Engineer: The starting design is a 63-residue minibinder against the ferric uptake regulation protein from Gammaproteobacteria.

The target sequence is: MNESKNKQADSHDYSDHSACIEDAISKAEIVCKNKSLRFTKIRRKVLQLICSSHKPLGAYDILDCLRKEGIKAEPPTVYRALGFLIEAELAHRLDTLNAFIGCVNPETSHQGQFLICRDCKRVSEMNDNEIIELINSKAIKNGFSATQQMLEIEGQCNECK

The binder starts as: NIYEKFDPQKYEEAFLEIIKKVFGEEAKKRYQNGDDEEDDSGFLKFLDENPEYKEDFLRLLRQ

How does it sit?

Analyst: All structures and outcomes here are computed, not measured. The binder's opening loop lies along the target's Y60, Y79, R93 and N98. In its first helix, P8 nestles against the target's Y79, L82, I86 and F100, while Y11, E12 and F15 gather around the target's R80. After the second helix, an acidic binder loop meets the target's R38, R43, K72 and R80, and L44 in the third helix rests on the target's E74 and P76.

Engineer: What does the candidate E12K/F15K do?

Analyst: It is a predicted loss. Both original residues lie against the target's R80, with E12 forming a salt bridge. Two lysines would put positive charge beside that arginine, a plausible penalty, but the candidate has no reliable pose to confirm it.

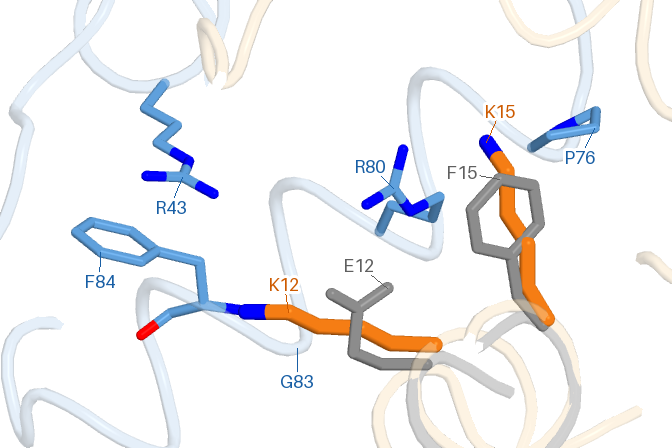
E12K/F15K is laid onto the earlier pose near the target's R43, P76 and R80, with old side chains gray, new ones orange and target residues blue. The close-ups each come from a single predicted structure, whose polar contacts are dashed; a bond that most other predictions lack is treated as absent in the text.

Engineer: And E12R/E37L?

Analyst: That pair is expected to reduce affinity. It removes E12's salt bridge to the target's R80, along with loop residue E37's salt bridge to R43 and hydrogen bond to T40. Neither replacement can pair with an arginine, though the new pose is uncertain and either mutation could be responsible.

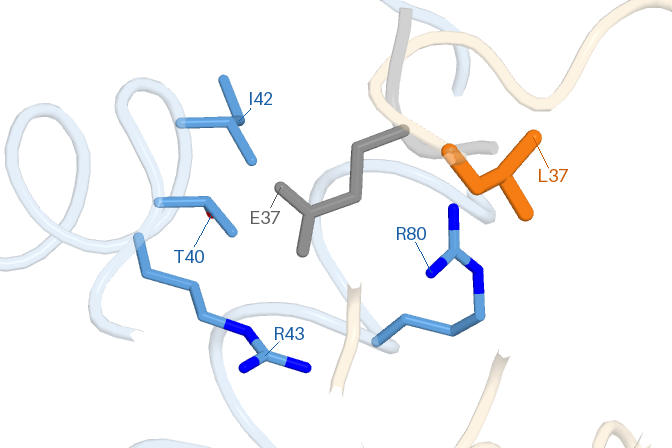
E37L is shown with the target's T40, I42, R43 and R80.

Engineer: How does D35R/L44F fare?

Analyst: It is computed to be unfavorable, with no dependable placement. Loop residue D35 pairs with the target's R38, so arginine could turn attraction into repulsion. Phenylalanine also adds bulk where L44 meets the target's E74 and P76.

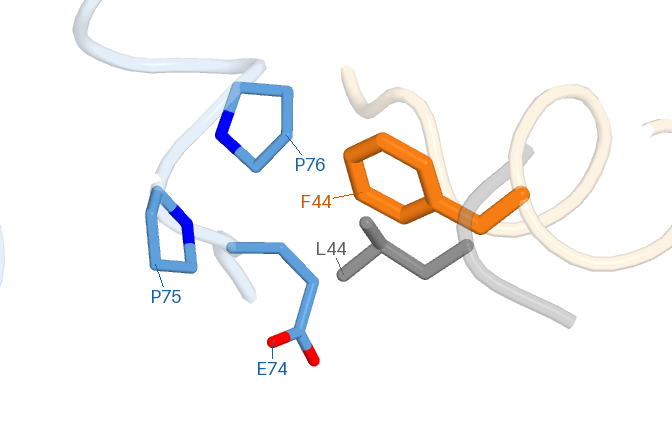
L44F appears beside the target's E74, P75 and P76.

Engineer: What about P8R/E37Q?

Analyst: Another predicted loss. P8 occupies a largely nonpolar patch on the target, probably a poor home for a long, charged arginine, and glutamine lacks the charge E37 offers the target's R43. The pose is too uncertain to favor either explanation.

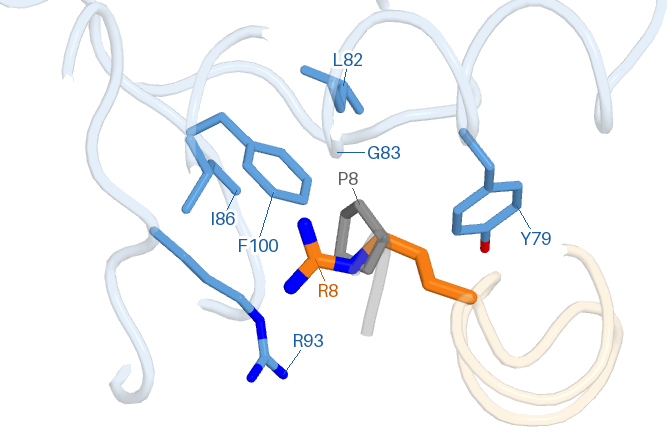
P8R is drawn among the target's Y79, L82, I86 and F100.

Engineer: What happens with L44E alone?

Analyst: It is expected to enhance affinity and becomes the running best. The glutamate lies against the target's P75 and P76, where leucine touched E74 and P76. Binder F43 now reaches P76 too, and D40 takes over from D36 in pairing with the target's R80. Hydrogen bonds from binder Q32 to target R43 and binder D40 to target T77 disappear. E44 makes no salt bridge itself, so the benefit may come from this local resettling, or from added negative charge near a basic surface.

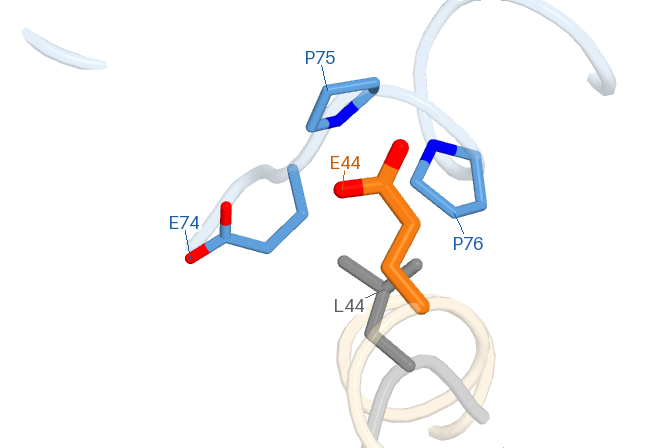
L44E is shown against the target's E74, P75 and P76.

Engineer: With E44 in place, what does N1R/Q9E do?

Analyst: It is computed to be unfavorable. At the binder's tip, N1 hydrogen-bonds to the target's Y60, which arginine only grazes. In the first helix, E9 keeps Q9's contact with the target's I86 but loses the hydrogen bond to E87. Placing one acid near another may add to the cost.

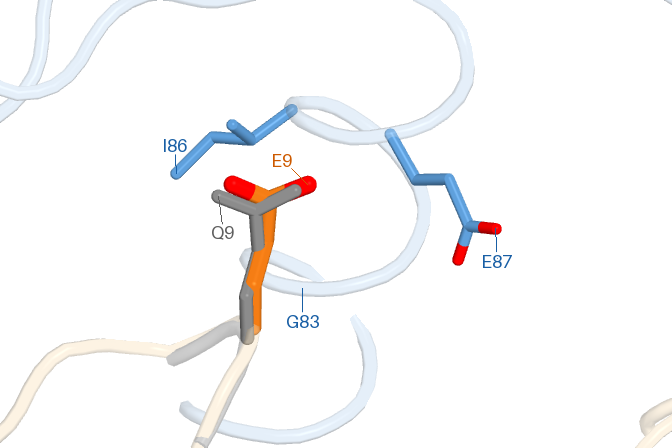
Q9E appears with the target's G83, I86 and E87.

Engineer: And P8V/F15L?

Analyst: The predicted loss is large, and no trustworthy pose emerges. Both replacements are nonpolar, so greasiness alone seems insufficient. Proline's compact ring may fit the target's L82, I86 and F100 especially well, and leucine lacks the flat face F15 offers R80.

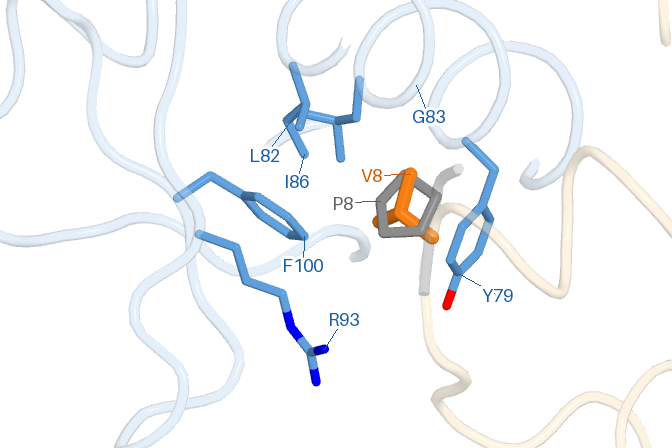
P8V is drawn near the target's Y79, L82, I86 and F100.

Engineer: What about F15Y by itself?

Analyst: This mutation is expected to reduce affinity. Tyrosine lies against the target's R80 just as phenylalanine does, so the contacts don't explain the result. The added hydroxyl may be awkward to accommodate.

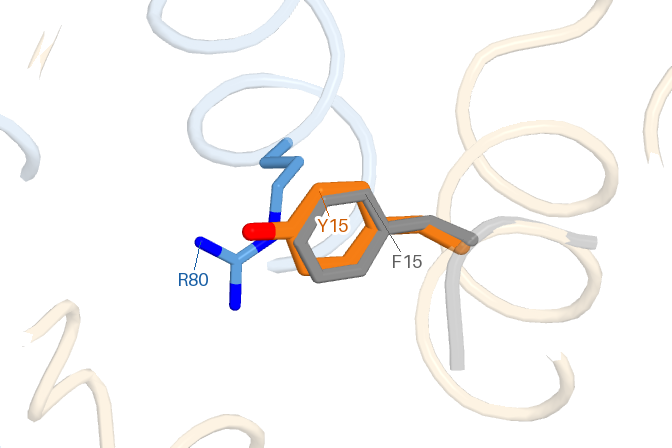
F15Y is shown beside the target's R80.

Engineer: How does F15D/E44K come out?

Analyst: It is computed to be strongly unfavorable, with its placement unresolved. Aspartate might complement the target's R80 in charge, but it gives up F15's broad ring. Lysine reverses the charge beside the target's P75 and P76. Their separate effects are unknown.

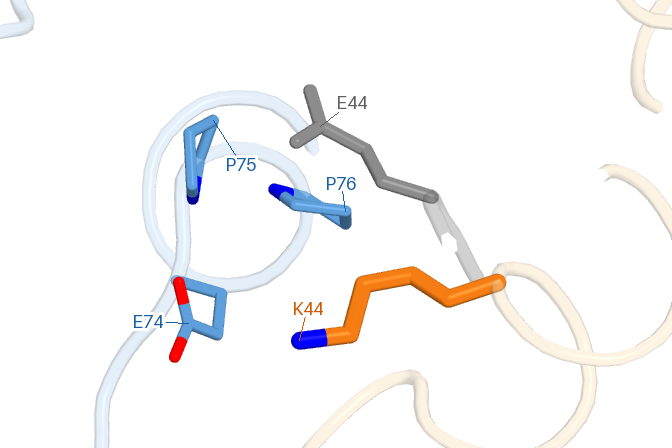
E44K is laid onto the earlier pose by the target's E74, P75 and P76.

Engineer: And E44F alone?

Analyst: That is a large predicted loss, again without a convincing pose. Aromatic rings often stack well on prolines, yet here glutamate is preferred beside the target's P75 and P76. Since leucine also trails glutamate, I infer that this position suits an acid better than a hydrophobic group.

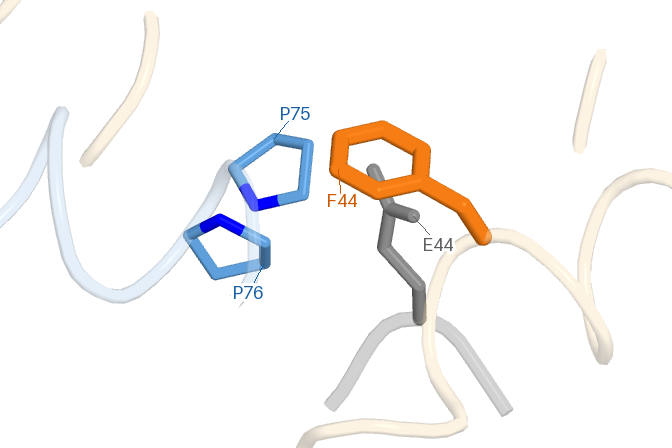
E44F appears next to the target's P75 and P76.

Engineer: What does E4P/K5V do in the opening loop?

Analyst: Predicted affinity is essentially unchanged, so the running best stands. Proline keeps E4's backbone hydrogen bond to the target's Y79 but loses the one to N98 and the contact with Y60. Valine settles against N98, where K5 only brushed the target. These changes may offset each other.

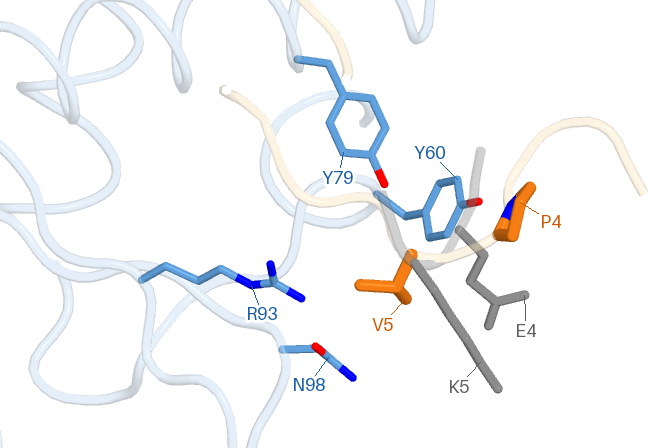
E4P/K5V is shown with the target's Y60, Y79, R93 and N98.

Engineer: And E4Q?

Analyst: It is computed to be about neutral and isn't carried forward. Glutamine also keeps the backbone bond to the target's Y79 while letting go of Y60 and N98. That suggests E4's charge and those lost contacts matter little.

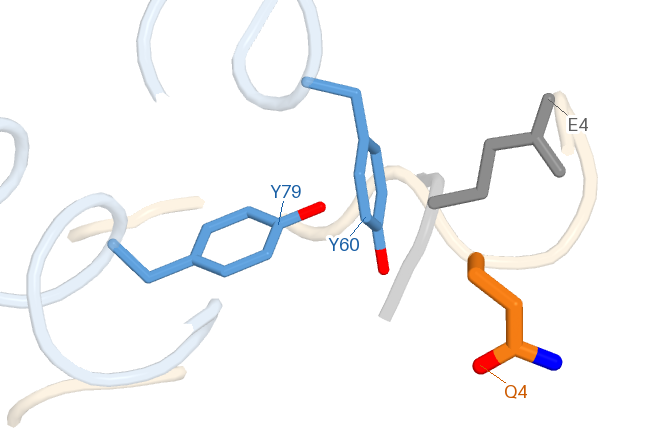
E4Q is drawn near the target's Y60 and Y79.

Engineer: What comes of E13K/S41L?

Analyst: A predicted gain, and both mutations join the running best. Position 13 in the first helix has no lasting target contact before or after. In the loop, S41 touches the target's E74, whereas leucine spreads across K72, A73 and E74, and binder G42 gains a backbone hydrogen bond to E74. Leucine plausibly covers the nonpolar parts of that target loop, but a contribution from K13 can't be excluded.

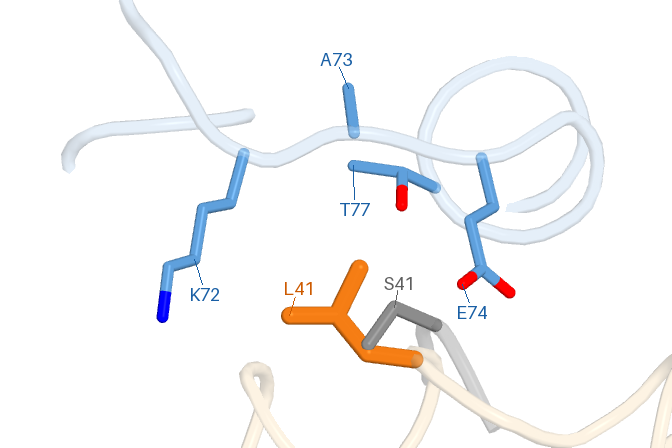
S41L appears with the target's K72, A73, E74 and T77.

Engineer: From there, what about P8A/G42D?

Analyst: It is expected to reduce affinity sharply, and the pose becomes unreliable. Alanine offers less surface to the target's L82, I86 and F100. Aspartate would bring negative charge near the target's E74 and could restrict the backbone that glycine uses to bond there. Either could be costly.

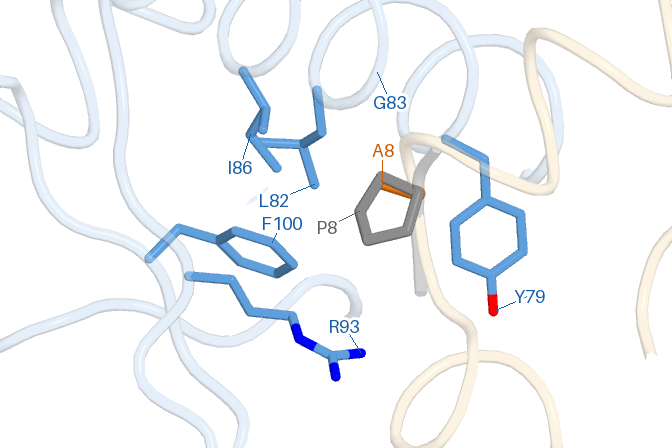
P8A is shown among the target's Y79, L82, I86 and F100.

Engineer: How about F6A/D7E?

Analyst: This candidate is computed to be unfavorable. In the opening loop, E7 preserves D7's salt bridge to the target's R93, while alanine scarcely reaches the Y79 that F6 leans on. Lost aromatic packing is one possible cause, though the longer acid could also fit less well.

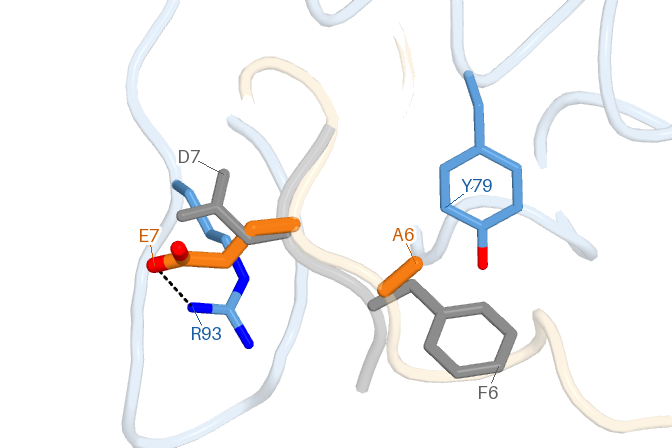
F6A/D7E is drawn with the target's Y79 and R93.

Engineer: And D7S/Q9V?

Analyst: It is expected to enhance affinity, making it the new running best. Serine gives up the salt bridge to the target's R93, and valine drops the hydrogen bond to E87 while staying against I86, a suitably nonpolar partner. Elsewhere, binder E12 packs against target R80, binder E38 pairs with target K72, and binder D40 regains its bond to target T77. Binder F6 and P8 lose contact with target Y79, and binder E37 loses its bond to target T40. The gain may reflect a broader reseating, and neither mutation can be credited alone.

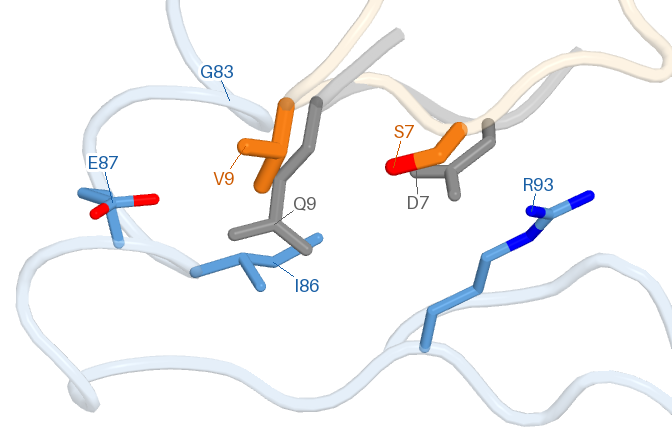
D7S/Q9V appears beside the target's I86, E87 and R93.

Engineer: What does N1S/I2E do?

Analyst: There is no appreciable predicted change, and the running best stays. Serine remains against the target's Y60, bonding to it through the backbone, and adds a hydrogen bond to Y79. Position 2 makes no persistent target contact either way. An extra bond at a chain end, which is often mobile, may be worth little.

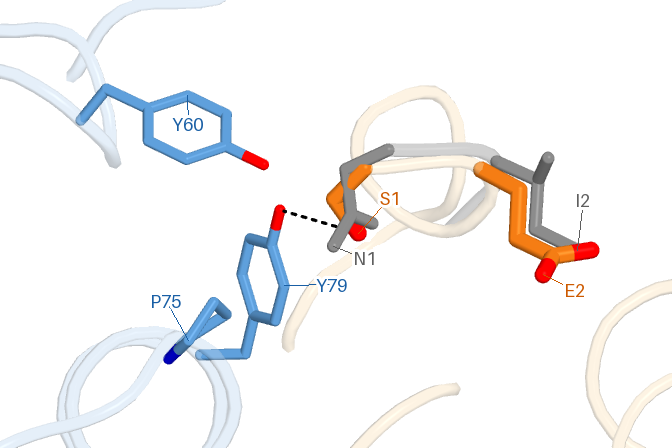
N1S/I2E is shown near the target's Y60, P75 and Y79.

Engineer: And Y11W in the first helix?

Analyst: It gives a predicted loss. Tryptophan touches the target's P76, Y79 and R80, as tyrosine does. Binder Y3 gains packing and a backbone bond with target Y79, and binder S7 meets target R93. However, binder K5 loses its backbone bond to R93, and binder D40 no longer packs against target R80. The larger ring may nudge its neighbors out of place.

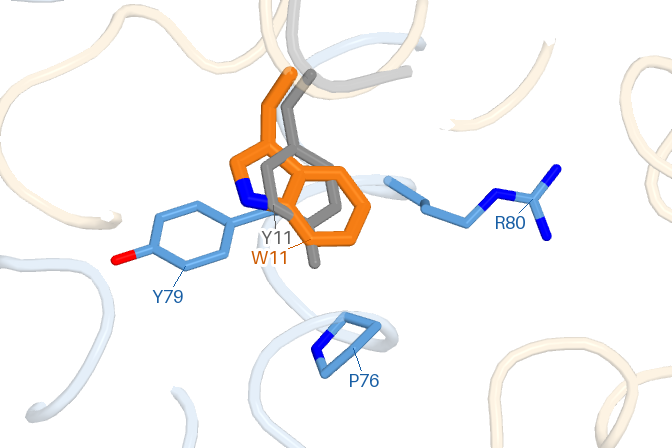
Y11W is drawn against the target's P76, Y79 and R80.

Engineer: Which design is best overall?

Analyst: The one carrying D7S/Q9V/E13K/S41L/L44E. It shows a large predicted gain over the start, with a confidently modelled interface.

Its sequence is: NIYEKFSPVKYEKAFLEIIKKVFGEEAKKRYQNGDDEEDDLGFEKFLDENPEYKEDFLRLLRQ

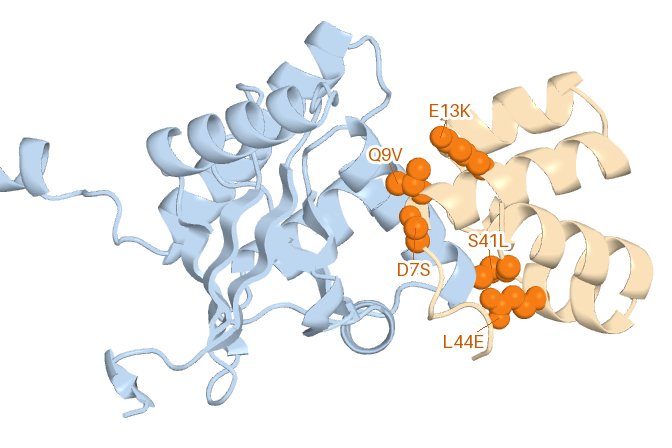
The final complex shows the target in pale blue and the binder in pale orange, with side chains that differ from the start as orange spheres.

Engineer: So what does this target want from a binder?

Analyst: The predictions favor surrounding the target's R80 with aromatic rings and acids: binder Y11, F15, E12 and D40. Tyrosine is preferred over tryptophan at 11, and phenylalanine over tyrosine at 15. They favor compact nonpolar residues, P8 and V9, at the target's patch of L82, I86 and F100. Every candidate replacing P8 is a predicted loss, although each carries a second mutation.

Along the target's stretch from K72 to P76, they favor binder L41 for packing, G42 for its backbone bond, F43 against P76, and glutamate at 44, the clearest single improvement. The binder's acidic D35, E37 and E38 complement the target's R38, K41 and K72. Binder position 4 appears tolerant, and the salt bridge from position 7 seems dispensable.

The predictions argue against positive charge facing the target's arginines, phenylalanine at binder position 44, and enlarging the rings that already fit around the target's R80.